Biochemist: Which surface of the target does the binder cover?

Structural biologist: A helix and the neighbouring strands of a Uma2 family endonuclease from Chitinophagaceae. The structures and effects we discuss are all computed, and none is confirmed by experiment.

Biochemist: The target sequence is MRNAVNDKIYTVEEYIQYELKSDRRHEFINGQLFEMPGEKDINNQMAGLIYILLIQFLKSKGYQIYNHDVKVAIPDGRKFYYPDVFATKEEKSPDNQYIKYKPEIIVEVVSESTQVTDYVDKYIDYIKIASLRYYIIIEPETVLVTVYEKDETGNWFARKYTNINDAVKLEKLQTEFLVKDIYSA

The starting 67-residue minibinder is MKKEEKLEKLKIFYLHNKDISDDDVDLDELDDILENGSIDEMLEFLDKYDDFIFKIMRNILKEIKKQ

The two are predicted to dock like this:
């Protein structure tokens, strides 16, 4: 369980200004600020590999790919997260340089401290995003890639990949990647 | 977070991940233990299963128990 930075309840505008001045990143949940934890070298490397893979496959299709320091907004207007990697076709403007609203894929590399958050809390929030097609959770210490996908009726279902030779097919984004390419760090 | 909210999130997690489980679970029995059981009874029930899904469910329950 995470502890808020302090007891103040921030408005979204106050959070944005706080975050612009801060040396540390904070996620925003219902008026409360939560400092992002540090990460292990393997988590950093895996997120970097996924970032490179998504650039290789999606940039030519008109996607922007971001990592770490750009926020994603949850539709209720009360939560902002920093995904490890995400991609969007959202049009850039002066008003959305720090926050994106229409991710199509979000990827999280879990740590021991974030496993429940990523599989449960963030899953529940991310699937509210109408543009989202895939939410992917990657375990660094064992071969396990969990892919949540929205079907044609708007319902979400899960797939898992535990074999290093598996191919993860993201048909709605017209791409795929090999599990071994994620675990080559 | 309140115990009730965490238990509801536990149920949501299971429902969205049950199709990728390597283990068969009786959904009526699971619903009954989650509705009527203590945290320790839930943990004991889930201890019969090794899949990553049930590892995460046990971790959720352990977080509740620490409160």
């Amino acid at each position: 369980m995470r502890n808020a930075v302090n007891d103040k309840i921030y408005t979204v505008e106050e959070y944005i200004q706080y975050e612009l001045k801060s040396d540390r990143r904070h996620e925003f949940i219902n008026g409360q600020l939560f400092e992002m934890p540090g990460e292990k070298d393997i988590n950093n490397q895996m997120a970097g590999l996924i970032y490179i893979l998504l650039i290789q496959f999606l940039k030519s299709k008109g996607y922007q790919i971001y990592n770490h320091d750009v926020k994603v907004a949850i539709p209720d207007g009360r939560k902002f997260y920093y995904p490890d990697v995400f991609a969007t076709k959202e049009e850039k403007s002066p008003d959305n340089q720090y926050i994106k609203y229409k991710p199509e894929i979000i990827v999280e590399v879990v740590s021991e401290s974030t496993q429940v958050t990523d599989y449960v809390d963030k899953y529940i929030d991310y699937i509210k995003i109408a543009s989202l097609r895939y939410y992917i959770i990657i375990e660094p210490e064992t071969v396990l890639v969990t892919v949540y996908e929205k079907d044609e009726t708007g319902n979400w279902f899960a797939r898992k990949y535990t074999n290093i030779n598996d191919a993860v097919k993201l048909e709605k984004l017209q791409t795929e990647f090999l599990v071994k390419d994620i675990y080559s760090a | 977070m309140k115990k009730e909210e965490k238990l509801e999130k536990l149920k949501i997690f299971y429902l969205h991940n049950k199709d990728i489980s390597d283990d068969d679970v009786d959904l009526d029995e699971l619903d009954d233990i989650l509705e009527n059981g203590s945290i320790d009874e839930m943990l004991e029930f889930l201890d019969k299963y090794d899949d990553f899904i049930f590892k995460i469910m046990r971790n959720i329950l352990k977080e509740i128990k620490k409160q």

Structural biologist: Every swap is in the binder, and the residues we name above 100 are the target's.

Biochemist: The first candidate has proline in place of Ile12, glutamine for Asn17, leucine for Ile20 and glutamate for Gln67. Ile12 touches Ile124, Asn17 hydrogen-bonds to Tyr148, Ile20 lies along Ala158 to Lys160, and Gln67 is free. What is the predicted consequence?

Structural biologist: Greatly reduced binding, with no reliable pose. Proline probably disrupts the first helix, though any of the swaps could contribute.

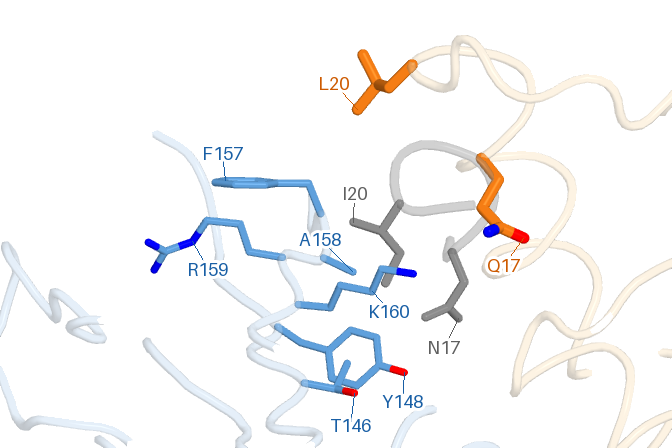
Leucine for Ile20 and glutamine for Asn17, overlaid on the earlier pose near Tyr148 and Ala158 to Lys160, with old side chains gray, new ones orange and target residues blue. The close-ups each come from a single predicted structure, whose polar contacts are dashed; the discussion ignores those that don't recur across predictions.

Biochemist: Would it bind better or worse with tyrosine in place of Asn17 and glutamate for Ile60, which rests on Val120?

Structural biologist: Far worse, apparently; the prediction cannot place the binder. Tyrosine may crowd Tyr148, and a charge may suit Val120 poorly.

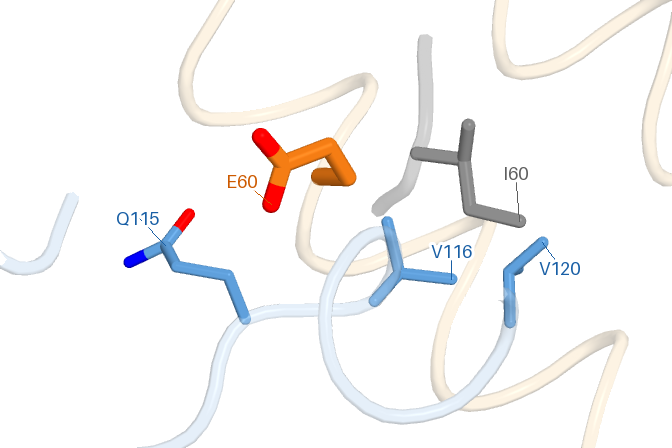
Glutamate for Ile60, near Gln115, Val116 and Val120.

Biochemist: Take phenylalanine in place of Ile12, glutamine for Asn17 and tyrosine for His16, which hydrogen-bonds to Tyr123. True or false: this favors binding.

Structural biologist: False; it is predicted to disfavor binding strongly, and no dependable pose emerges. All three side chains grow, perhaps overfilling this face of the helix.

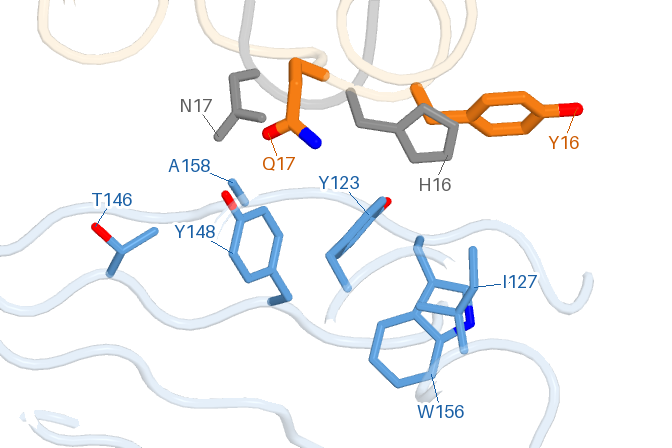
Tyrosine for His16 and glutamine for Asn17, near Tyr123, Tyr148 and Trp156.

Biochemist: Could asparagine in place of Asp19, which has no steady partner, and valine for Ile60, beside Val120, cost some grip?

Structural biologist: No, the modelled grip tightens, and both swaps are kept. Asn19 hydrogen-bonds to the backbone of Ala158, and Val60 meets Thr117. His16 gains Trp156 and its own backbone bond to Ala158. An amide can donate a hydrogen bond where aspartate cannot, which may help secure the strand.

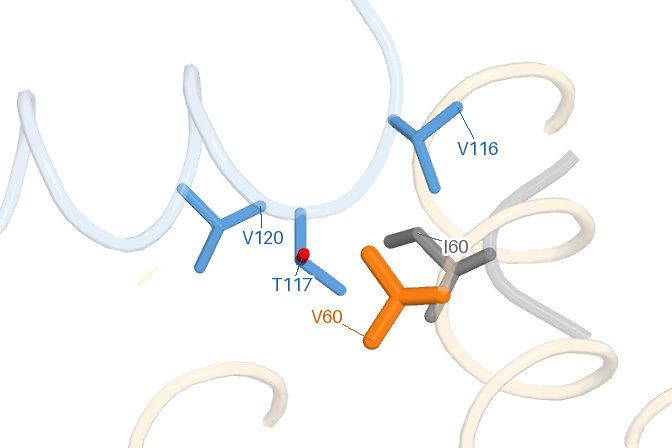
Valine for Ile60, near Val116, Thr117 and Val120.

Biochemist: Next is methionine in place of Ile12, Phe13 and Glu63, which touch Ile124, Val120 with Tyr123, and Thr117, respectively. Better or worse than the best design so far?

Structural biologist: Much worse, by prediction. Met12 keeps Ile124, but Met13 loses Tyr123, and Met63 trades a hydrogen bond to Thr117 for contact with Val116. Flexible methionines may define the fit less well.

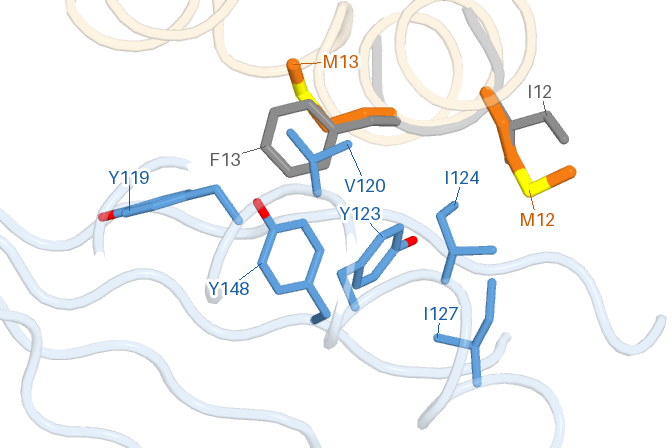
Methionine for Phe13 and Ile12, near Val120, Tyr123 and Ile124.

Biochemist: Summarise the effect of methionine in place of His16, bonded to Tyr123 and Ala158, and leucine for Phe52, which lies against Glu139 and Leu144.

Structural biologist: Reduced predicted binding. Met16 touches Tyr123, Tyr148, Trp156 and Phe157 but lacks histidine's hydrogen bonds, while Leu52 moves to Tyr119. Nonpolar contact apparently does not make up for those losses.

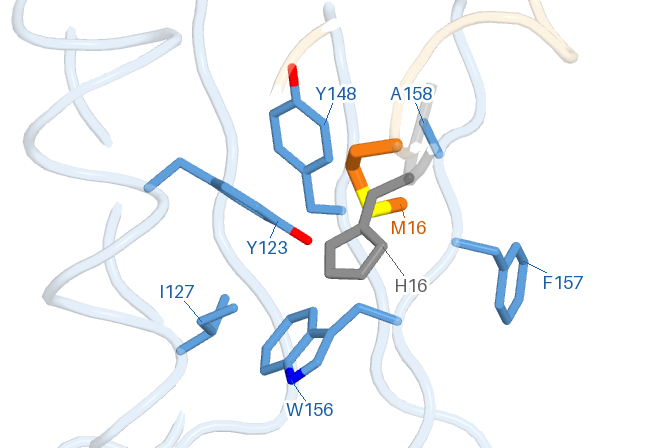
Methionine for His16, among Tyr123, Tyr148, Trp156 and Phe157.

Biochemist: Would binding be better or worse with glutamate in place of Asn19, histidine for Ile20 and glutamate for Val60? The first two hold the Ala158 strand, and Val60 touches Thr117.

Structural biologist: Far worse in the prediction, which finds no trustworthy pose. Glutamate cannot donate asparagine's hydrogen bond, and two nonpolar contacts turn polar; either could matter.

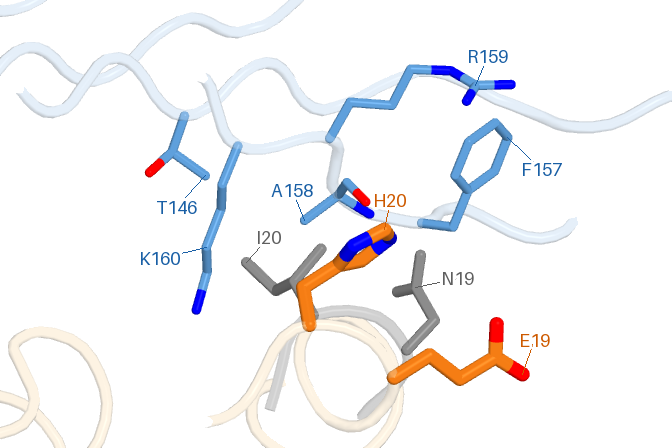
Histidine for Ile20 and glutamate for Asn19, near Phe157 to Lys160.

Biochemist: Consider tyrosine in place of Phe13, leucine for His16, methionine for Phe52 and alanine for Val60. The first two share Tyr123, Phe52 touches Leu144, and Val60 touches Thr117. True or false: binding benefits.

Structural biologist: False; predicted binding falls sharply. The binder shifts, bringing Tyr13 and Ala60 to Val116 and pulling Lys9 and Ile12 off Ile124. Leu16 cannot hydrogen-bond to Tyr123, which may let the helix slide.

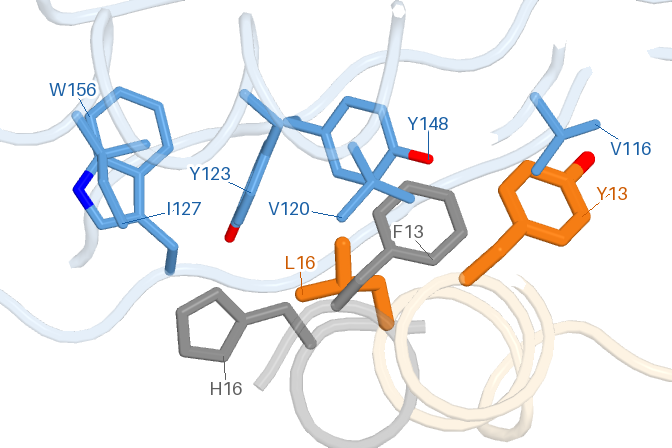
Leucine for His16 and tyrosine for Phe13, near Val116, Tyr123 and Tyr148.

Biochemist: Could leucine in place of both Phe13, on Val120 and Tyr123, and Ile20, along Ala158 to Lys160, weaken the hold?

Structural biologist: Yes, the computed grip loosens greatly. Leu13 keeps only Tyr123, and Leu20 stays on the strand without the backbone bond to Lys160. Shape may matter, but these modest changes hardly explain so large a drop.

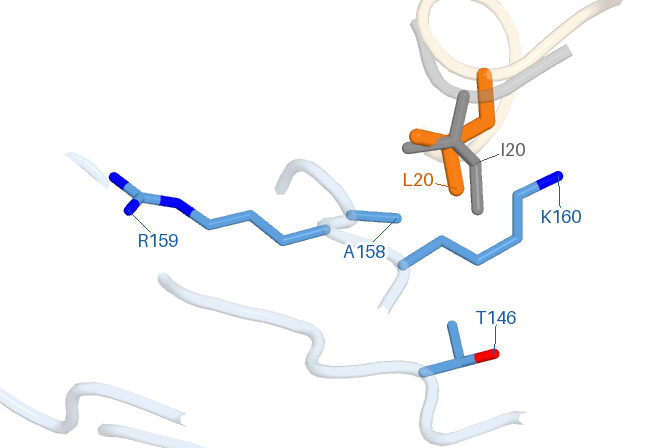
Leucine for Ile20, beside Ala158, Arg159 and Lys160.

Biochemist: Now phenylalanine in place of Asn19, asparagine for Asp22 and arginine for Lys55. Asn19 bonds to Ala158, Asp22 pairs with Lys160, and Lys55 has no steady contact. How does this compare with the best design so far?

Structural biologist: Worse, in the prediction. Arg55 gains a salt bridge to Glu139, but Phe19 finds no partner and Asn22 only grazes Lys160. The losses along the strand probably outweigh the gain.

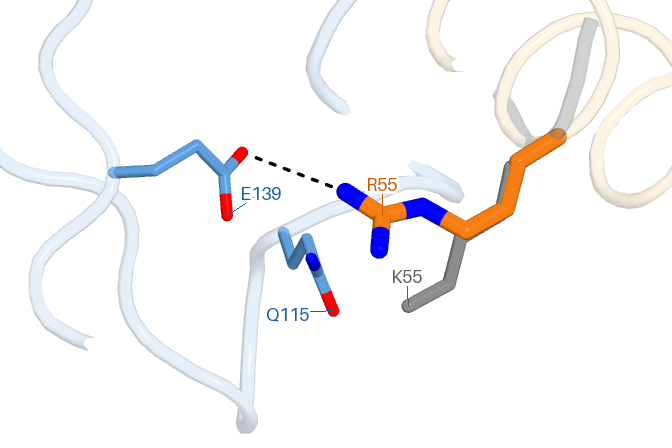
Arginine for Lys55, near Gln115 and Glu139.

Biochemist: What follows from methionine in place of Lys9, alanine for Leu10, serine for Ile12 and leucine for Asn17? Lys9 pairs with Asp121, Leu10 brushes Val120, Ile12 covers Ile124, and Asn17 bonds to Tyr148.

Structural biologist: Greatly reduced predicted binding, without a credible pose. A charge, a nonpolar contact and a hydrogen-bonding amide go together, so none can be singled out.

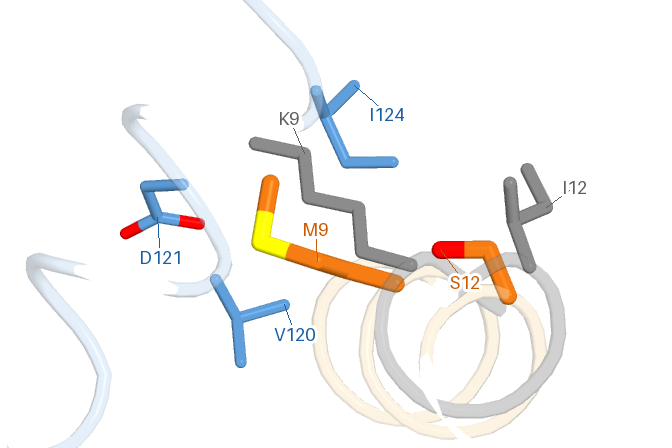
Methionine for Lys9 and serine for Ile12, overlaid on the earlier pose near Val120, Asp121 and Ile124.

Biochemist: Asn59 rests on Val116, while Lys62 and Lys66 touch nothing steadily. Would it bind better or worse with lysine in place of Asn59, leucine for Lys62 and alanine for Lys66?

Structural biologist: Better, as modelled, so all three carry forward. Lys59 keeps Val116, forms a salt bridge with Glu112, and hydrogen-bonds to that residue's backbone and to Gln115. Its reach and charge are the likeliest explanation, since Leu62 and Ala66 stay off the target, though it is not tested alone.

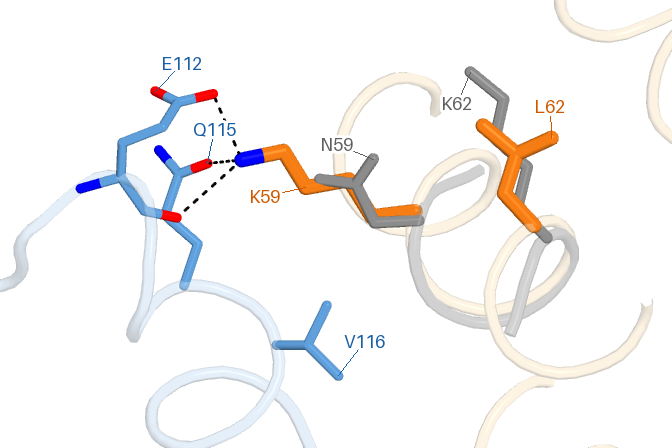
Lysine for Asn59 and leucine for Lys62, near Glu112, Gln115 and Val116.

Biochemist: Then methionine in place of Leu10, valine for Phe13, glutamate for Asp32 and histidine for Phe52. Phe13 now touches Tyr119 and Val120, Phe52 touches Tyr119, Glu139 and Leu144, and the others are free. True or false: this favors binding.

Structural biologist: True, by prediction, and all four stay. His52 retains those neighbours and adds hydrogen bonds to Tyr119 and Glu139, so a polar ring may suit this mixed patch. Compact Val13 fits against Val120 and Tyr123. Met10 only skims Val120, Glu32 makes no contact, and the bonds to Lys160 lapse.

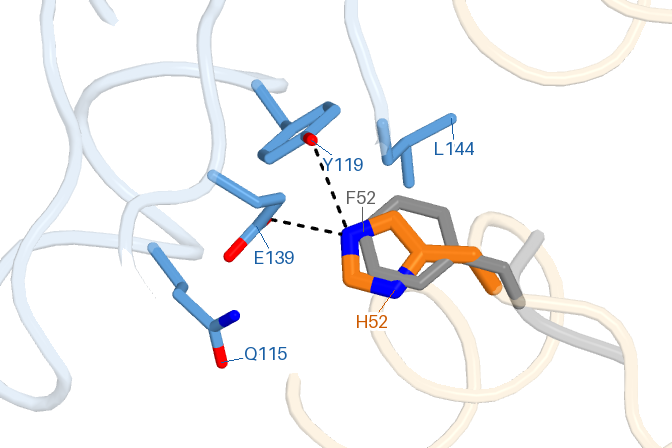
Histidine for Phe52, near Tyr119, Glu139 and Leu144.

Biochemist: Could valine in place of Asn17, Tyr148's partner, and leucine for Asp22, now just brushing Lys160, cost some grip?

Structural biologist: Yes, the predicted grip loosens badly. Val17 leaves the target, the binder shifts, and His16 switches its hydrogen bond from Tyr123 to Tyr148. Leu22 still only brushes Lys160, so I suspect Asn17 keeps the helix aligned.

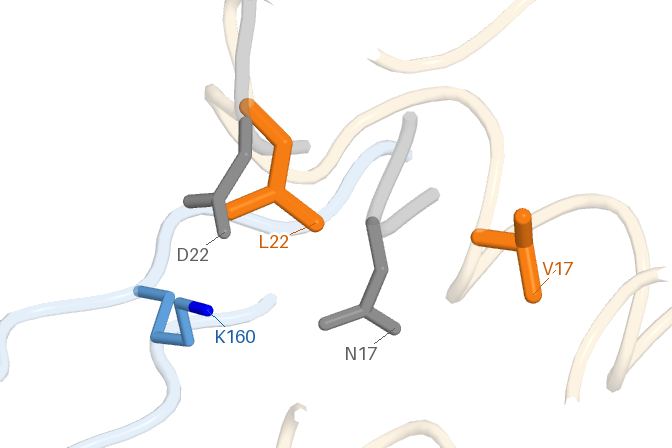
Valine for Asn17 and leucine for Asp22, near Lys160, with the old binder overlaid on the new pose.

Biochemist: Take serine in place of Met1 and isoleucine for Ser21, both away from the target, plus valine for Ile56, which touches Gln115 and Tyr119. Better or worse than the best design so far?

Structural biologist: Better in the prediction, and all three are retained. Val56 keeps only Tyr119, and Ser1 and Ile21 make no steady contact. Lys59 regains its bond to the Glu112 backbone, while His52 loses those to Tyr119 and Glu139. The contacts do not clearly explain the gain.

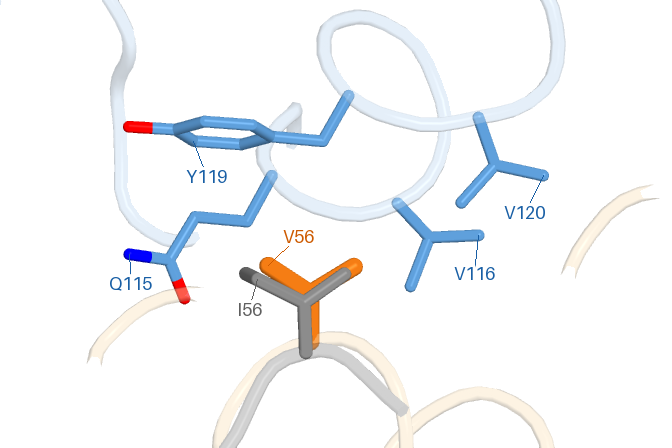
Valine for Ile56, near Gln115, Val116 and Tyr119.

Biochemist: Summarise the effect of phenylalanine in place of Lys6, tryptophan for Ile12 and serine for Lys59. The lysines pair with Asp121 and Glu112, respectively, and Ile12 covers Ile124.

Structural biologist: Much weaker predicted binding. Both salt bridges vanish, and Ser59 scarcely reaches Val116. Trp12 spreads onto Tyr123, while Val13 loses that ring and His16 its bond to it, suggesting crowding.

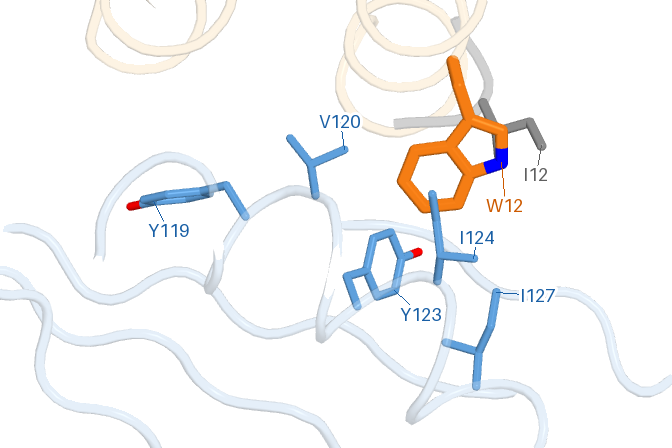
Tryptophan for Ile12, near Tyr123, Ile124 and Ile127.

Biochemist: Would binding be better or worse with alanine in place of Val13, on Val120 and Tyr123, and leucine for Val60, on Val116?

Structural biologist: Worse, the prediction suggests. Leu60 keeps Val116, but Ala13 loses Tyr123 and hardly reaches Val120, probably leaving a gap. Lys6 also loses its salt bridge to Asp121.

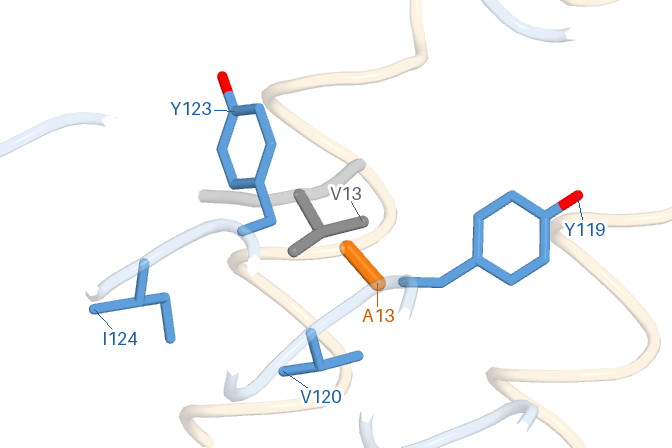
Alanine for Val13, near Val120 and Tyr123.

Biochemist: Which design is best overall?

Structural biologist: The candidate that introduces Ser1, Ile21 and Val56. Its interface is confidently modelled, and it is predicted to bind far better than the start. Its sequence is SKKEEKLEKMKIVYLHNKNIIDDDVDLDELDEILENGSIDEMLEFLDKYDDHIFKVMRKVLLEIKAQ

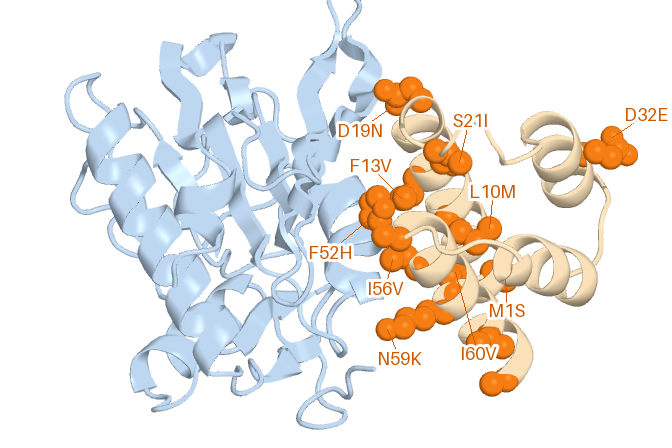
The final complex, with the target pale blue, the binder pale orange and side chains differing from the start as orange spheres.

Biochemist: So what does this target want from a binder?

Structural biologist: The predictions favor moderately sized nonpolar side chains against its helix: Ile12 on Ile124, Val13 on Val120 and Tyr123, Ile53 and Val56 on Tyr119, and Val60 on Val116. They favor hydrogen bonding from His16 to Tyr123, Asn17 to Tyr148 and Asn19 to the Ala158 backbone, with Ile20 along that strand. His52 supplies a polar ring beside Tyr119 and Leu144, finally bonding to Thr146. Lysines answer the acidic residues, with Lys6 and Lys9 at Asp121, and Lys55 and Lys59 at Glu112.

They disfavor designs that replace His16, Asn17 or Ile20, put proline or a large ring at position 12, shrink position 13 to alanine, or put glutamate at 60. Since the swaps always come in groups, each preference remains an inference.